# Fitting a minibinder to a HEPN domain, swap by swap

This site on a Cthe-2314-like HEPN domain-containing protein from Bacteroidales poses a problem of mixed chemistry. Its helices expose hydrophobic side chains beside charged ones, and its loops offer lysines and open backbone. A binder must cover the greasy surface without stranding polar groups away from water. All structures and binding effects described here are computed predictions, not measurements.

Target sequence: METSEQINRIEYFLRNVMIKELSKVVELELSYMQFVIMGQAVEVLGSFLDTKPMKAKGQSAKRFASGVTKLFGGRYRLLNENYYLYDKLRNQMTHTFIPGGDLLLINRNENKNGYKHLEVTEGKLVLISEFFYEDICKAVDRLCEALKTGKIKPKNIGYQE

Starting minibinder, 88 residues: SDDIVDALVDDVEPIAKDPDVRRTVLRSLMILKSMSPDDDDDDSWFGFASRILKRLEARLSGEMTDEEREDMKSIARRQREEARRRRQ

The binder's helix 2 lies across target F13, M18 and I37. Helices 1 and 3 meet the surface around target M33 and V36, while helix 4 reaches the loop around target G158. Each design makes one or more swaps in the parent, the best binder so far.

## Design 1: E82I

The E82I variant is predicted to be a worse binder than the parent. In helix 4, the glutamate rests against target G158. Isoleucine keeps that contact and adds target Y159, so the contacts do not explain the decline. This position may simply prefer a polar side chain.

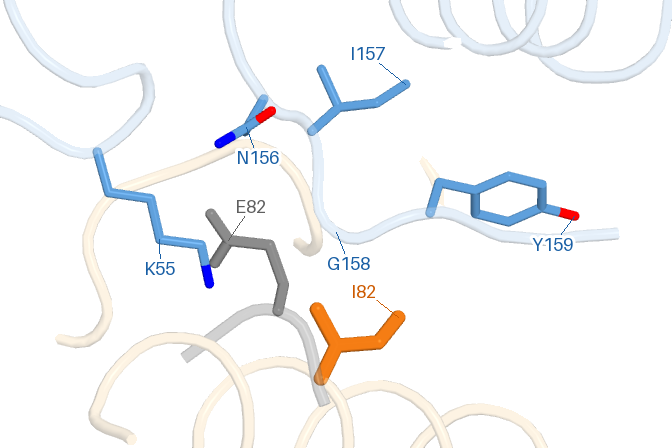
E82I near target G158 and Y159, with the old side chain gray, the new one orange and target residues blue. These views use one predicted model apiece and draw its polar contacts as dashes; a bond that most other predictions lack is treated as absent in the text.

## Design 2: L29F, L32H and D39L

With L29F, L32H and D39L, modelled binding drops sharply. On helix 2, F29 spreads beyond target I37 to M33, V36 and Q40. H32 brings a polar ring beside target M18 and A41 and loses the leucine's contact with I37. In the binder's loop, L39 gives up the salt bridge to target K57. Crowding, buried polarity and the lost charge pair could each contribute.

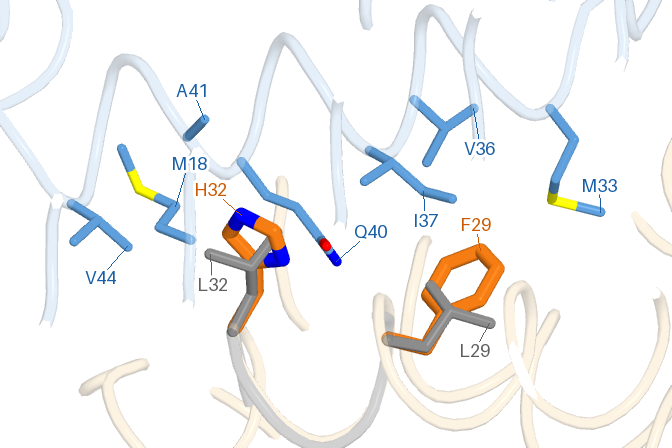
L32H and L29F among target M18, M33, V36, I37, Q40 and A41.

## Design 3: K33L, M35H and D38E

In simulations, the K33L, M35H and D38E variant is predicted to bind about as favorably as the parent, which is retained. H35 keeps the methionine's contacts with target F13 and I157 but loses V44. E38 leans on target K55 without the aspartate's salt bridge. New hydrogen bonds may offset these losses: the backbones of binder L33 and S36 bond to target K55, and binder D39 bonds to the backbone of target G58.

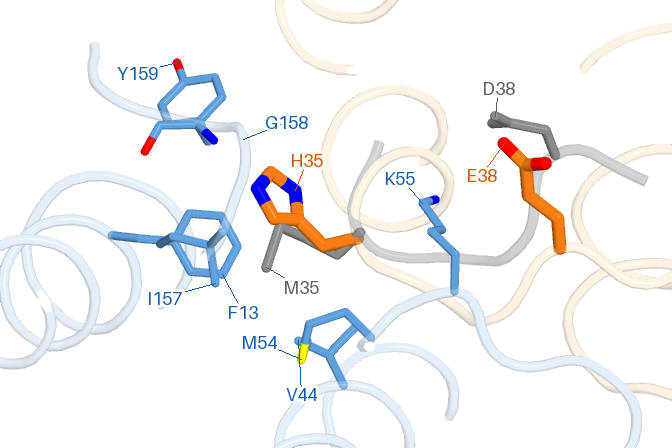
M35H and D38E near target F13, V44, K55 and I157.

## Design 4: I4L and L32P

In silico, the affinity of the I4L and L32P variant declines relative to the parent. Binder position 4 shifts from target T94 to M93. Where L32 touches target M18, I37, Q40 and A41, proline reaches only Q40. Proline also lacks the amide hydrogen that a helix uses, making it the likelier culprit, though neither swap is tested alone.

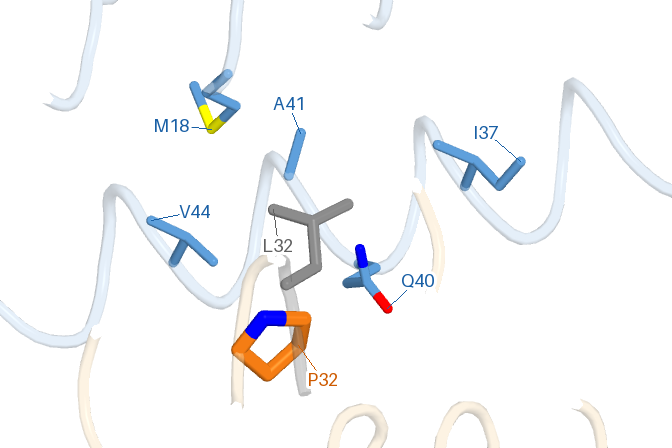
L32P facing target M18, I37, Q40, A41 and V44.

## Design 5: M35W, S44P and R78M

With M35W, S44P and R78M, the modelled complex seems much more loosely bound. W35 keeps the methionine's partners and adds target F48 and M54. P44 only grazes the target, and its binder neighbor D43 loses a backbone hydrogen bond to target R90. M78 loses the arginine's faint contact with the target's tail. A stiffened loop or an oversized ring might outweigh the added packing.

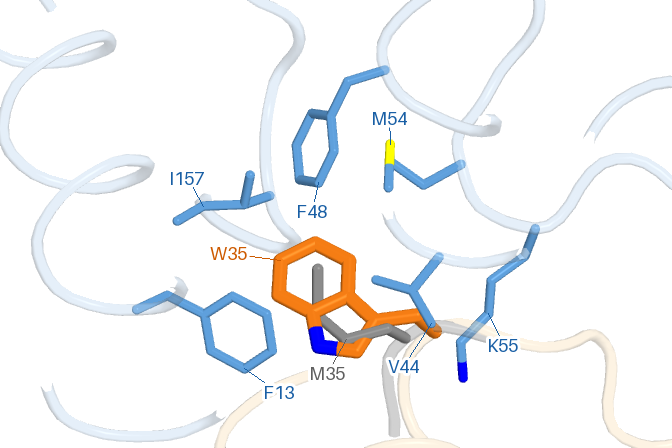
M35W among target F13, V44, F48, M54 and I157.

## Design 6: D43N

The model suggests that D43N leaves affinity about where it was, so the starting design remains the parent. Both aspartate and asparagine bond to target R90 through their backbone, which probably explains why removing this loop charge matters little.

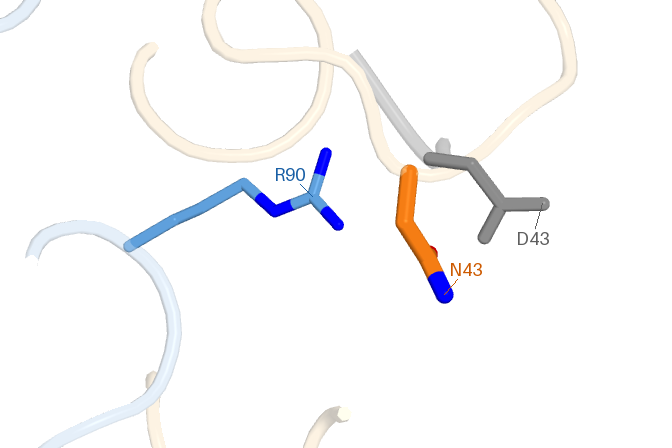
D43N beside target R90.

## Design 7: I4E, S34L and W45L

The I4E, S34L and W45L variant is predicted to be a far worse binder than the parent. E4 stays on target T94 and bonds to its backbone, but brings a charge beside the hydrophobic M93. L34 gains a backbone hydrogen bond to target K55, which the serine only brushes. In helix 3, L45 gives up the tryptophan's contacts with target V36, L89 and M93, while its backbone bonds to Y86. The loss cannot be assigned to any one swap.

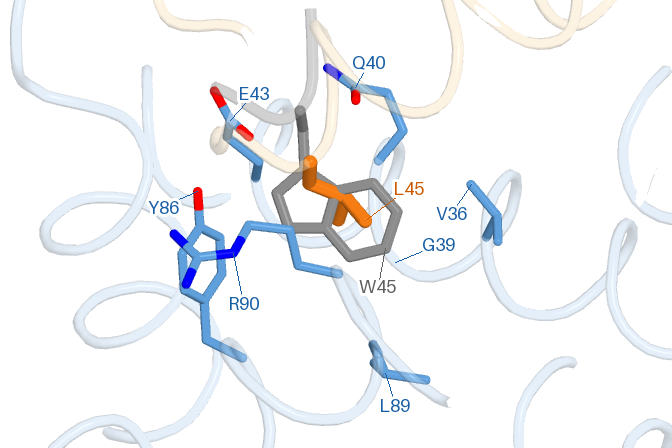
W45L among target V36, G39, Y86, L89 and R90.

## Design 8: P37G, D38R and D43N

With P37G, D38R and D43N, modelled binding rises, and this design becomes the parent. The binder's loop loses both the proline's packing and the aspartate's salt bridge with target K55, while N43 keeps its backbone bond to target R90. Binder S36 and D39 gain hydrogen bonds to target K55 and G58, respectively, though these also appear in design 3 without a net benefit. Since D43N alone is neutral, the other swaps probably matter more, perhaps by letting the loop settle differently.

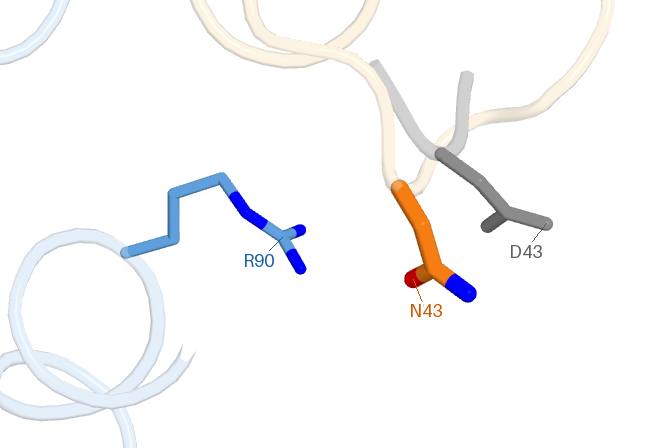
D43N next to target R90.

## Design 9: V21E and T24L

In simulations, the V21E and T24L variant is predicted to bind far less favorably than the parent. On helix 2, the new glutamate takes over the valine's contact with target L28, setting a charge against a hydrophobic side chain. L24 keeps the threonine's partners, target K24, V25 and L28, and also reaches the target's E21. Either swap could shield a carboxylate from water without compensation.

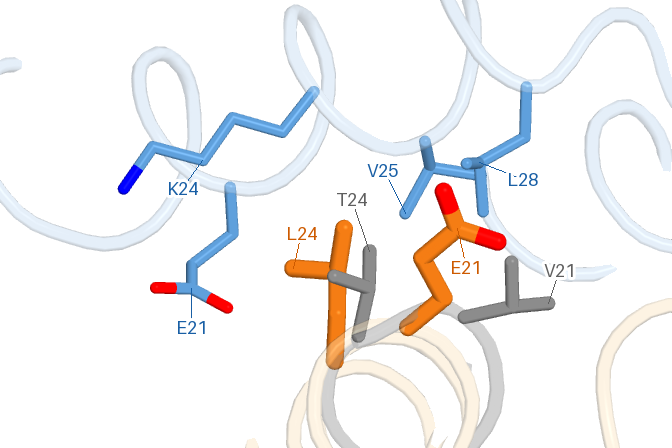
T24L and V21E opposite target E21, K24, V25 and L28.

## Design 10: D11E and I15R

In silico, the affinity of the D11E and I15R variant improves over the parent, and both helix 1 swaps carry forward. The longer E11 forms a hydrogen bond with target S31, which aspartate scarcely reaches. R15 trades the isoleucine's packing against target L30 for a hydrogen bond to the backbone of L28. Long polar side chains seem to suit this edge, even though binder I4 and A7 lose their contacts with target T94 and F97.

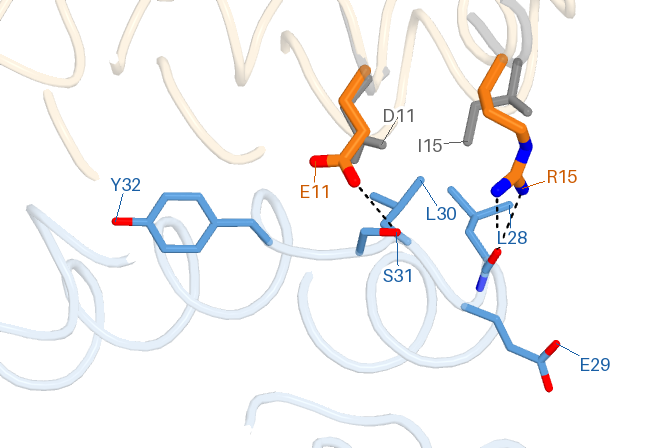
D11E and I15R along target L28, L30, S31 and Y32.

## Design 11: W45L

With W45L alone, the modelled complex seems more tightly bound, giving a new parent. Leucine gives up target V36, E43 and L89 but keeps G39, Q40, Y86 and R90. It also reaches target F64 and bonds through its backbone to Y86. The smaller residue may let the preceding loop sit closer, since binder R38 and D39 gain contacts with target G58 and S60.

This suggests that the loss in design 7 comes from the accompanying swaps or the different parent. A group's outcome is a poor verdict on each member.

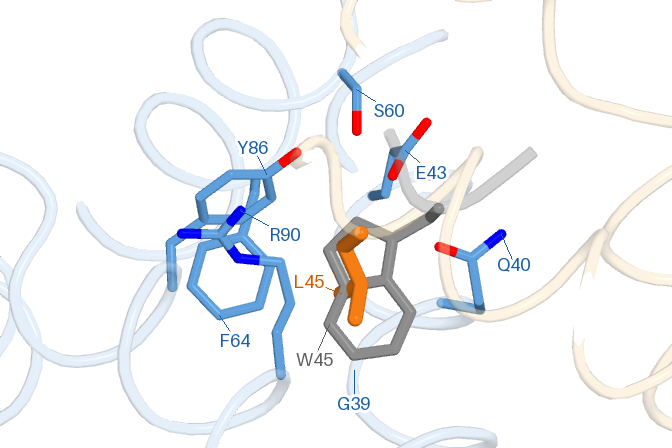
W45L among target G39, Q40, F64, Y86 and R90.

## Design 12: A49Y

The model suggests that A49Y leaves affinity much lower than before. The alanine in helix 3 sits against target Q40. Tyrosine adds packing with target V36 and hydrogen bonds to the backbones of both. Meanwhile, binder V25, L32 and M35 lose contact with target M33, V44 and Y159, respectively. The large ring may act as a wedge, displacing helix 2.

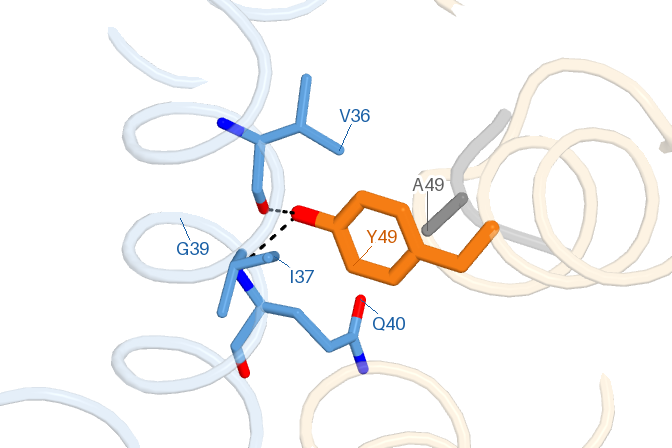
A49Y beside target V36, I37, G39 and Q40.

## Design 13: Q79I

The Q79I variant is predicted to be a worse binder than the parent. This helix 4 position moves from target I157 to Y159, while binder M35 loses its own contact with that tyrosine. Binder V25 and I31 also lose contacts, so the branched side chain may disturb the seating of helix 2.

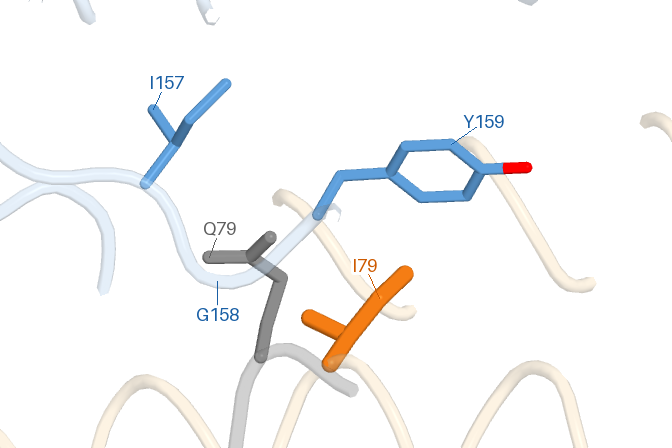
Q79I near target I157, G158 and Y159.

## Design 14: R86Q

With R86Q, modelled binding holds roughly steady, and the parent stays. Glutamine loses the arginine's packing against target N156 but preserves the hydrogen bond to its backbone. A neutral donor appears sufficient at this end of helix 4.

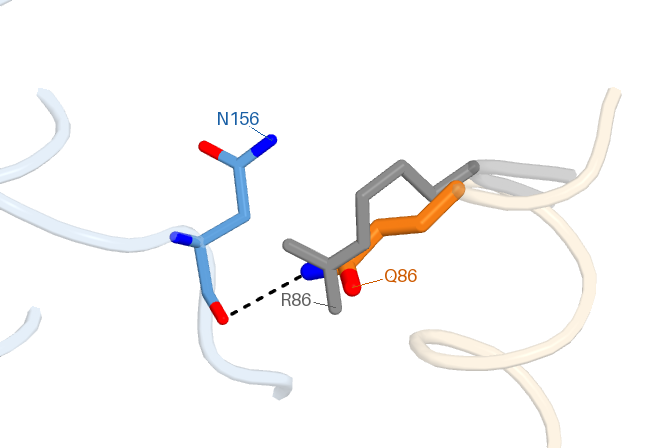
R86Q beside target N156.

## Design 15: T24L, S28M and D71E

In simulations, the T24L, S28M and D71E variant is predicted to bind less favorably than the parent. L24 loses the threonine's contact with target L28, and binder M28 extends beyond target I37 to E21 and L22. Position 71 makes no lasting contact in either form. Binder I31, L32 and S34 each lose an interaction, suggesting that added bulk shifts helix 2. Both designs containing T24L fare poorly, but neither isolates it.

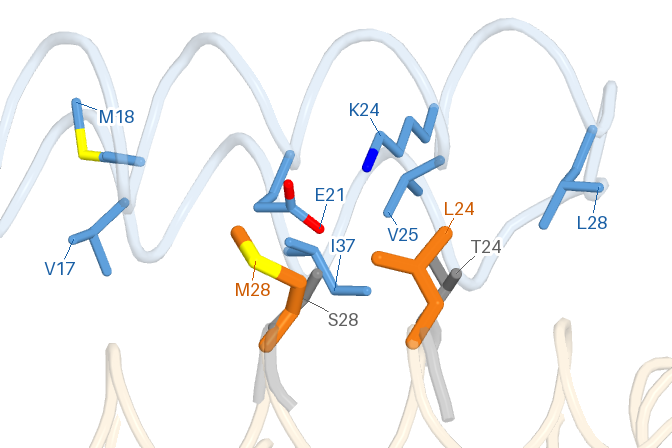
T24L and S28M facing target E21, K24, V25, L28 and I37.

## Design 16: S44T and A49V

In silico, the affinity of the S44T and A49V variant is about on par with the parent, and neither swap is kept. T44 settles against target S60, which serine only skims, and V49 keeps the alanine's contact with target Q40. Binder D39 and L45 lose packing with those same residues, so gains and losses may cancel.

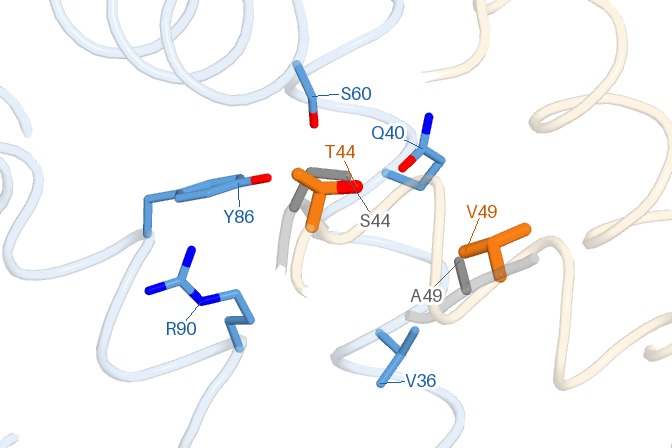
S44T and A49V near target V36, Q40, S60 and Y86.

## What this target wants from a binder

The best overall is design 11, which carries D11E, I15R, P37G, D38R, D43N and W45L. It is predicted to bind far better than the start, and its interface is modelled with confidence.

Final sequence: SDDIVDALVDEVEPRAKDPDVRRTVLRSLMILKSMSGRDDDDNSLFGFASRILKRLEARLSGEMTDEEREDMKSIARRQREEARRRRQ

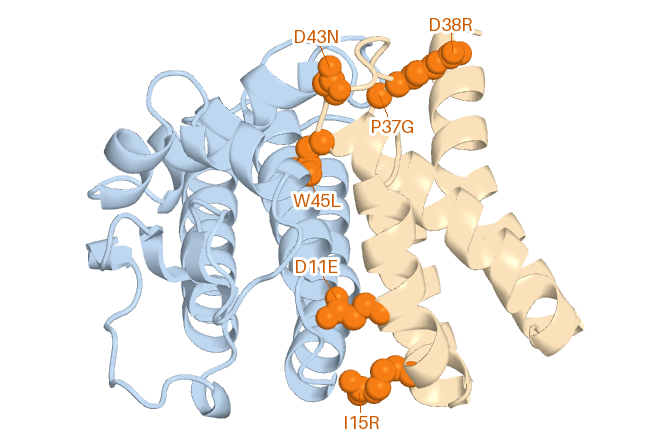
The final complex, with the target pale blue, the binder pale orange and side chains that differ from the start as orange spheres.

The predictions favor a hydrophobic face on helix 2, where binder L29, I31, L32 and M35 cover target F13, V17, M18, I37 and V44. On helix 3, they favor leucine over tryptophan at position 45, near target F64 and Y86, and a small residue such as alanine or valine at 49.

Around this core, they favor hydrogen bonds. The long polar pair E11 and R15 reaches target S31 and the backbone of L28. The binder's loop, carrying G37 and R38, engages target K55, G58 and R90 largely through its backbone. Charge appears optional at binder positions 43 and 86.

The predictions argue against tyrosine at binder position 49 and isoleucine at 79 or 82. Less firmly, because the swaps come in groups, they disfavor histidine or proline at 32, a charge at 21, and extra bulk at 24, 28, 29 or 35. Added contacts alone are a poor guide here, so judge a larger side chain also by what its neighbors lose.